Biochemist: The target is an archaeal methyltransferase domain-containing protein, possibly just one domain of it: MISKMHIEASDKILDMGAGTGRNVLLMLEYLEKGEVIGLEVGAEMKTQFGENASQYDNLTFRVLRIEQELPFEGAIDKVFISFTLHGFKQKDRINIIENAHRALKTGGKFFILDYNEFDLSKKPAFVGLYLV

The starting design is a 71-residue minibinder: MSRDKYDFSLLEVAVRIWAAKARSSSEESERKRDVKKHRARVEVDRDDDGNLFIILEKPPDGDVEIIVEEQ

How does it sit?

Structural biologist: Its second strand pairs with a target strand, with binder Leu52, Ile54 and Leu56 making backbone hydrogen bonds to target Asp114, Ile112 and Phe110. Alongside, its first helix lays Ile17, Trp18 and Lys21 against the target helix bearing Ile97 and His101. All structures and effects on binding here are computed predictions, not laboratory measurements.

Biochemist: Taking that as the parent sequence, does Asp45→Thr + Leu56→Asn leave binding better or worse?

Structural biologist: Worse, by prediction. Thr45 gives up a salt bridge to target Lys4. Asn56 keeps the strand pairing and adds a hydrogen bond to target Phe110's backbone, but loses leucine's packing against Phe110 and Ile112. A polar side chain may suit that greasy patch poorly.

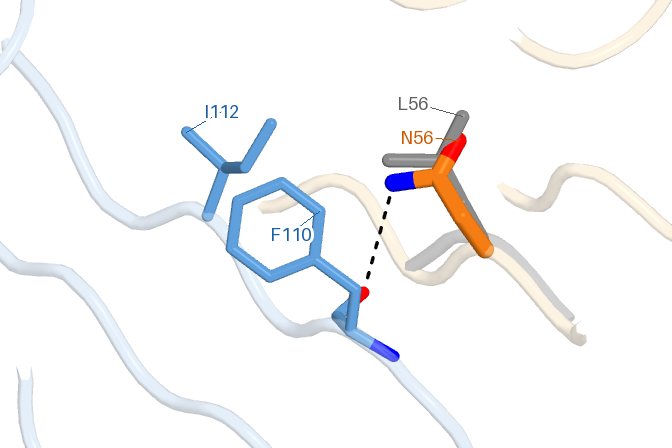
Leu56→Asn, with the old side chain gray, the new one orange, and target Phe110 and Ile112 blue. In every panel, a dashed line is a polar contact in that particular model; some don't hold up in repeat predictions, and the text doesn't count them.

Biochemist: Assess whether Lys21→Arg + Gly50→Gln damages binding.

Structural biologist: It does; predicted binding suffers. Arg21 adds a salt bridge to target Glu98, and Gln50 a backbone hydrogen bond to target Asn116, while binder Ser9 leaves target Phe118. These contacts don't readily explain the decline.

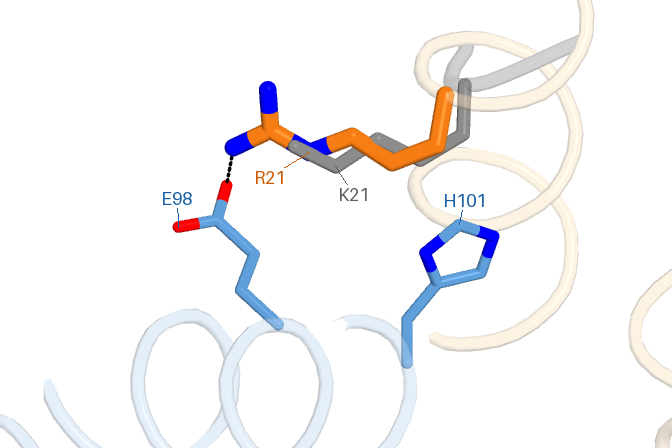
Lys21→Arg beside target Glu98 and His101.

Biochemist: If we swap in Asp45→Tyr + Lys58→Arg, does the binder hold on any differently?

Structural biologist: Yes, it is predicted to hold on better, and this becomes the parent sequence. Tyr45 replaces the salt bridge to target Lys4 with packing. Arg58 preserves lysine's hydrogen bonds to the backbone of target His101 and Leu104, where a helix ends and a positive donor should be welcome. Neither mutation can be credited alone.

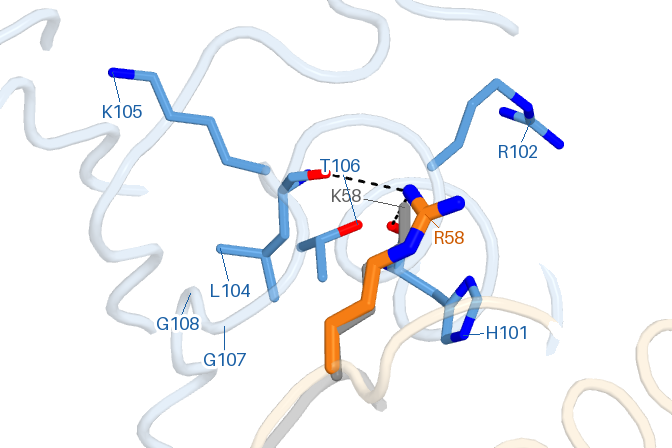
Lys58→Arg near target His101, Leu104, Gly107 and Gly108.

Biochemist: Would Leu10→Arg + Lys21→Phe bind more weakly than the new parent sequence, or more strongly?

Structural biologist: More weakly, the prediction says. Arg10 adds a salt bridge to target Asp114, and Phe21 rests on target His101 as lysine did. However, binder Val13 and Leu56 lose their packing against target Ile97 and Ile112, which may outweigh the charge pair.

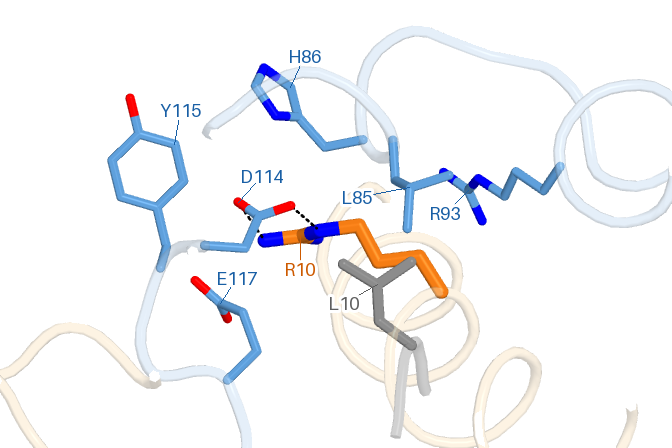
Leu10→Arg among target Leu85, His86, Arg93, Asp114 and Glu117.

Biochemist: Does Glu57→Asp + Val68→Leu improve affinity?

Structural biologist: No, computed affinity drops. Asp57 trades contact with target Gly107 for a salt bridge to Lys109, while Leu68 only grazes the target. Binder Arg58 loses its hydrogen bond to target Leu104, so the shorter acid may unsettle its neighbour.

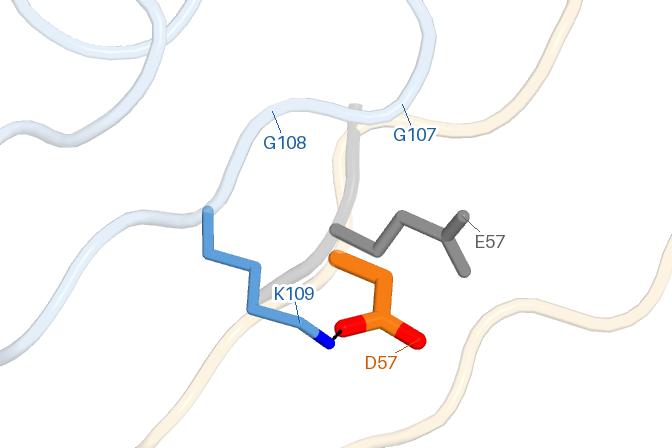
Glu57→Asp beside target Gly107, Gly108 and Lys109.

Biochemist: Tell me whether Val15→Ile + Glu70→Tyr leaves binding better or worse.

Structural biologist: Neither; predicted binding looks about equal. Both positions lacked a lasting contact. Now Ile15 brushes target Tyr130 and Tyr70 lies against target Leu120, without evident benefit, so the parent sequence stays.

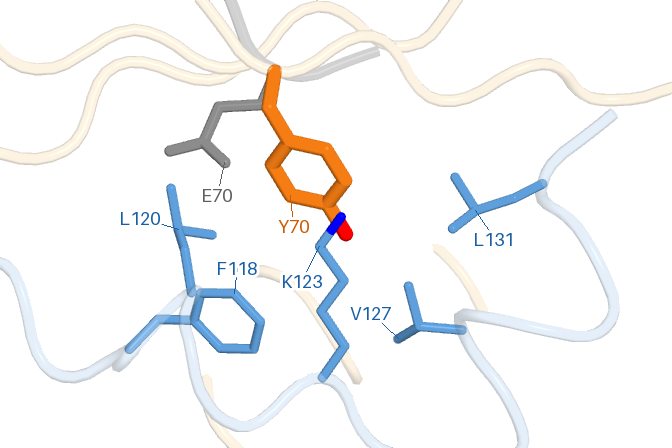
Glu70→Tyr near target Phe118, Leu120 and Lys123.

Biochemist: Does Lys21→Ala + Ala22→Ile damage binding?

Structural biologist: It doesn't; modelled binding improves, and both mutations carry forward. Ala21 still meets target His101 with much less bulk, and Ile22 reaches target Val132, which alanine didn't. Binder Ile17 also gains target Arg93. A closer fit of the helix is plausible, though either mutation could be responsible.

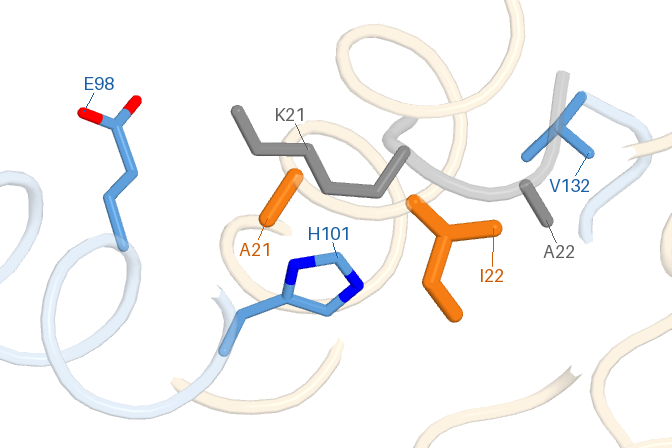
Lys21→Ala + Ala22→Ile with target Glu98, His101 and Val132.

Biochemist: With Val13→Leu + Val68→Met, does the binder hold on any differently?

Structural biologist: Yes, its predicted hold weakens. Leu13 settles against target Gln90 and Arg93, which valine only skimmed, and Met68 remains peripheral. Binder Ile17 loses target Arg93 and binder Leu56 loses target Ile112, so the local gain may cost packing elsewhere.

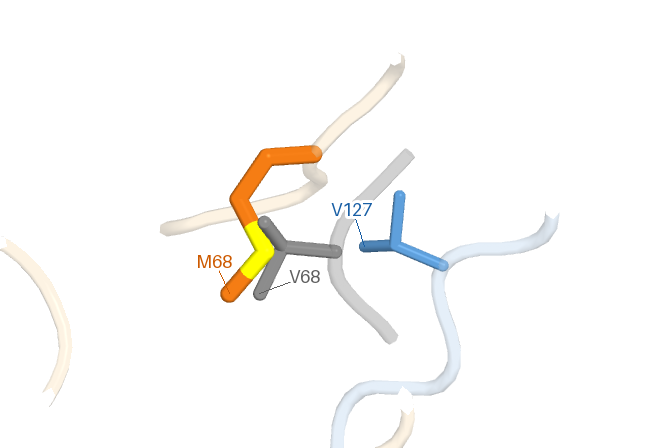
Val68→Met beside target Val127.

Biochemist: Would the Ser25→Val + Ile66→Gln candidate be weaker or stronger?

Structural biologist: Far weaker, by prediction. Position 25 hardly reaches target His101 either way. Gln66 loses isoleucine's contact with target Tyr130, and binder Val15 comes off that ring too. The polar substitution may break up a small hydrophobic cluster.

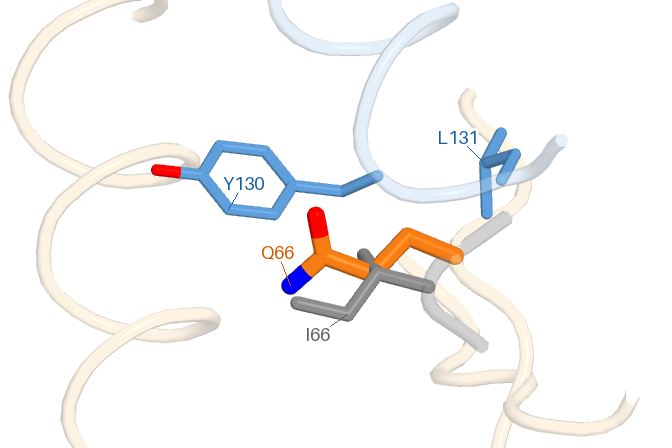
Ile66→Gln near target Tyr130 and Leu131.

Biochemist: Can you tell me whether Tyr45→Leu + Ile67→Val improves affinity?

Structural biologist: No, expected affinity is steady, and the parent sequence stands. Leu45 leans on target Lys4 as tyrosine did, suggesting the ring is dispensable. Val67 gives up only a glancing contact with target Gly128.

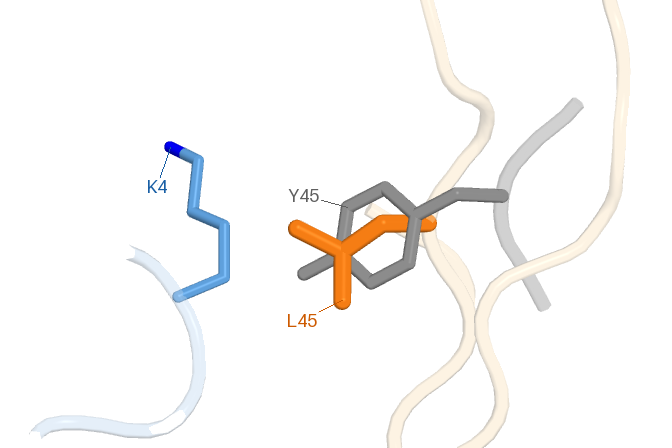
Tyr45→Leu beside target Lys4.

Biochemist: Is binding better or worse with Ile17→Val + Arg58→Tyr?

Structural biologist: Worse, as modelled. The shorter Val17 keeps target Ile94 and Ile97 but loses Arg93. Tyr58 lies along the target loop, yet lacks arginine's hydrogen bonds to the backbone of target His101 and Leu104. Packing may be a poor substitute for them.

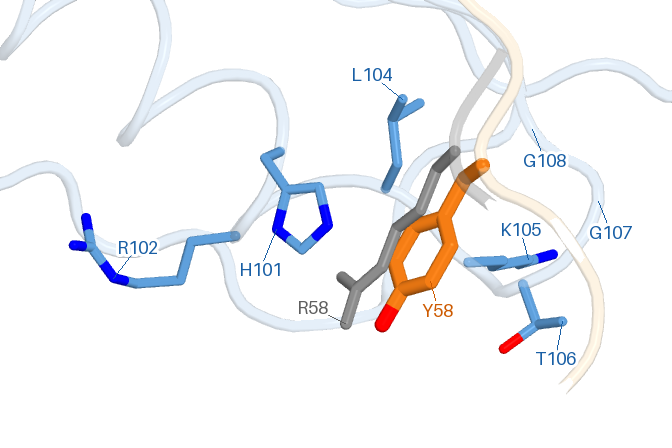
Arg58→Tyr near target His101, Leu104, Lys105 and Thr106.

Biochemist: Assess whether Ala21→Leu + Glu57→Ala damages binding.

Structural biologist: It does; predicted binding suffers badly. Leu21 spreads beyond target His101 to Ile97 and Glu98, and Ala57 sits against target Lys109, which glutamate only brushed. Binder Ile17, Arg23 and Leu56 all lose contacts, perhaps because bulk at 21 displaces the helix.

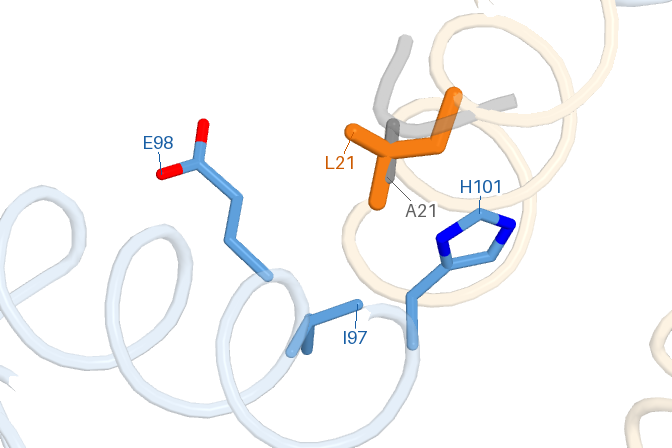
Ala21→Leu with target Ile97, Glu98 and His101.

Biochemist: If we swap in Arg58→Leu + Ile66→Leu, does the hold change?

Structural biologist: Yes, the computed hold loosens. Leu58 retains the backbone bonds to target Gly107 and Gly108, but its side chain cannot donate hydrogen bonds to target His101 and Leu104. Leu66 loses target Tyr130 despite being hydrophobic, so shape may matter there.

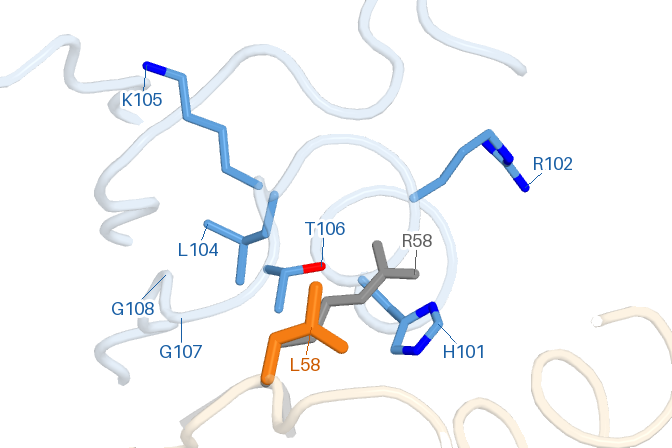
Arg58→Leu near target His101, Leu104 and Thr106.

Biochemist: Would Ala21→Asn + Glu57→Asp bind more weakly or more strongly?

Structural biologist: Much more weakly, the prediction suggests. Asn21 touches target His101 as alanine did. Asp57 again forms a salt bridge with target Lys109, and again binder Arg58 loses a hydrogen bond, this time to target His101. A larger, polar residue at 21 may compound that.

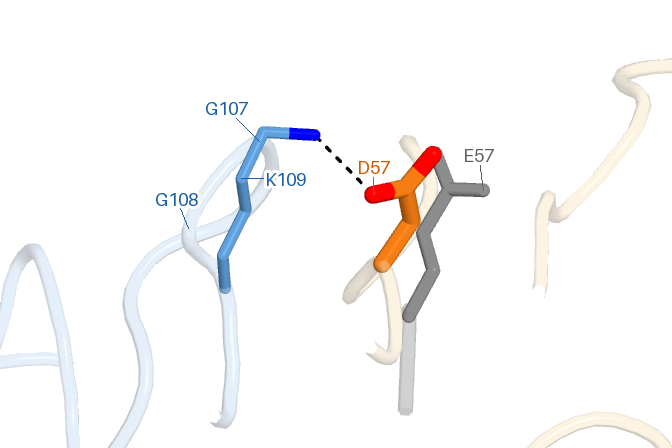
Glu57→Asp with target Gly107, Gly108 and Lys109.

Biochemist: Does Phe53→Val + Ile55→Leu improve affinity?

Structural biologist: No, predicted affinity falls. Phe53 spans target Met1, Lys4, Phe80 and Phe111 through Leu113, whereas valine reaches only Met1. Leu55 keeps isoleucine's partners, target Lys109 and Phe111, so the missing ring is a plausible cause, though it isn't isolated.

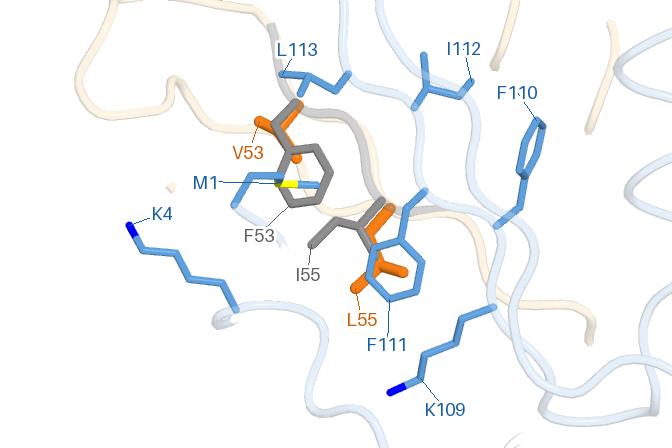
Phe53→Val + Ile55→Leu with target Met1, Lys4 and Lys109 through Leu113.

Biochemist: Tell me whether Lys37→Arg + Tyr45→Met makes binding better or worse.

Structural biologist: Neither; modelled binding is roughly equal, so the parent sequence remains. Arg37 comes just within reach of target Leu131. Met45 takes over tyrosine's contact with target Lys4, whose long side chain seems to accept various nonpolar partners.

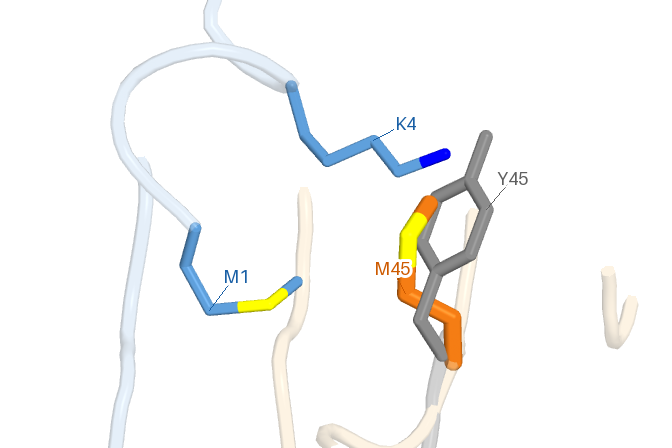
Tyr45→Met beside target Met1 and Lys4.

Biochemist: Does Leu10→Ile + Ile22→Tyr harm binding?

Structural biologist: It does, by prediction. Ile10 keeps target Asp114 and adds neighbours including Leu85 and Ile112. Tyr22, however, loses target Val132, as does binder Arg23. That loss may contribute, but the contacts give no clear explanation.

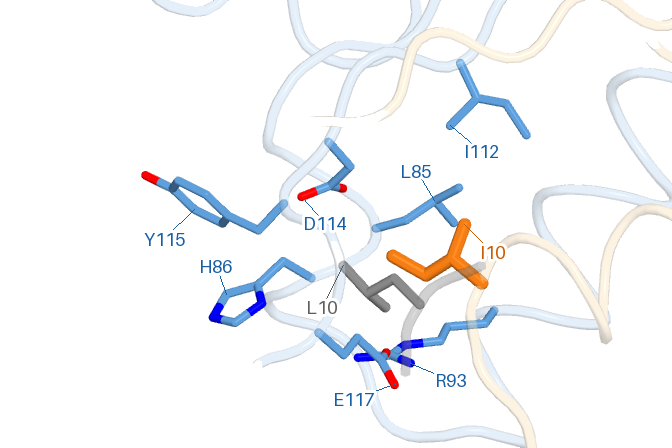
Leu10→Ile among target Leu85, Arg93, Ile112 and Asp114.

Biochemist: If we swap in Val13→Phe + Glu65→Arg, does the binder hold on differently?

Structural biologist: Yes, it is expected to hold on better, and this candidate becomes the parent sequence. Where valine made only faint contact, Phe13 covers target Gln90, Arg93, Ile94 and Ile97. Arg65 gives up glutamate's contacts with target Leu129 and Leu131. Reaching the isoleucines, which Leu13 didn't, may explain the gain, although the mutations came together.

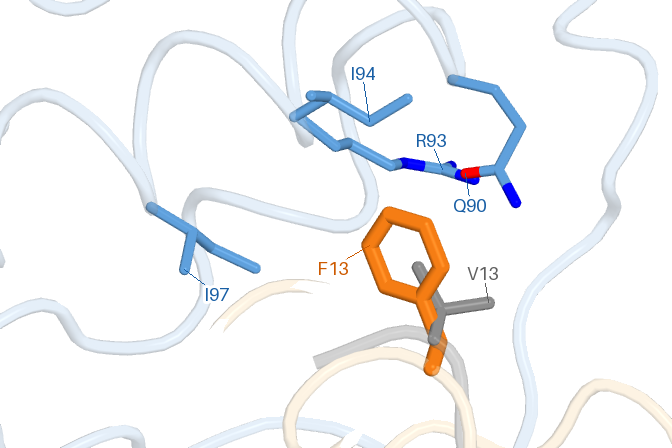
Val13→Phe against target Gln90, Arg93, Ile94 and Ile97.

Biochemist: Would Leu10→Gly + Gly50→Pro be weaker than that parent sequence, or stronger?

Structural biologist: Far weaker, by prediction, and the binder can't be placed reliably, so its new contacts are unknown. Leu10 had rested against target Asp114 and Phe118, with a backbone bond to target Asn116, which Gly50 just skimmed. Glycine may loosen the helix and proline may distort the pairing strand.

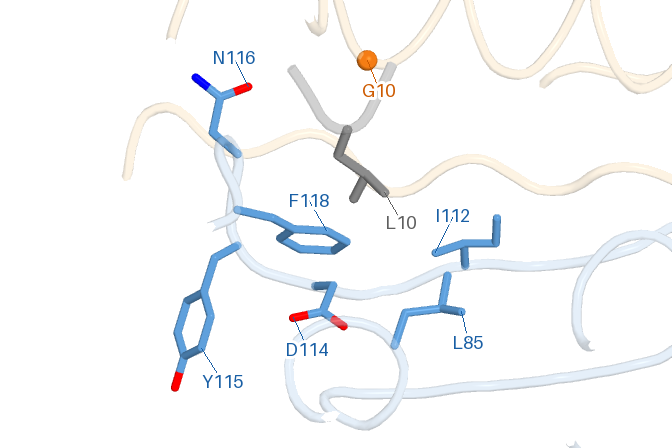
Leu10→Gly laid onto the earlier design's pose, near target Asp114, Asn116 and Phe118.

Biochemist: Which design comes out best overall?

Structural biologist: The one carrying Val13→Phe + Lys21→Ala + Ala22→Ile + Asp45→Tyr + Lys58→Arg + Glu65→Arg. It is predicted to bind far better than the start, with a confidently modelled interface: MSRDKYDFSLLEFAVRIWAAAIRSSSEESERKRDVKKHRARVEVYRDDDGNLFIILERPPDGDVRIIVEEQ

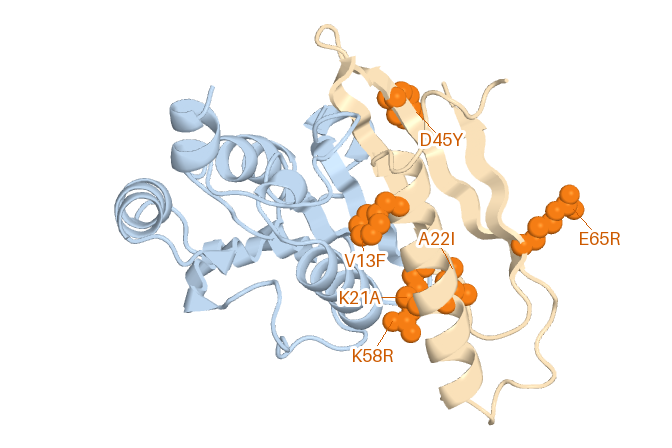
The final complex, with the target pale blue, the binder pale orange, and side chains that differ from the start as orange spheres.

Biochemist: So what does this target want from a binder?

Structural biologist: The predictions favor a strand, binder residues 52 to 58, paired with the target's backbone. Along it they favor a broad aromatic at 53, hydrophobic residues at 55 and 56, and a long hydrogen-bond donor such as arginine at 58. Nearby, tyrosine, leucine or methionine at 45 can cover target Lys4. On the binder helix, they favor leucine at 10, Phe13, Ile17 and Trp18 around target Ile97, and a small alanine at 21 facing target His101.

Since the mutations came in pairs, these preferences are inferences. With that caution, the predictions argue against bulk at 21, shortening Glu57, replacing Ile66, and putting glycine at 10 with proline at 50. They also give no reason to chase salt bridges here: every candidate that adds one has weaker predicted binding.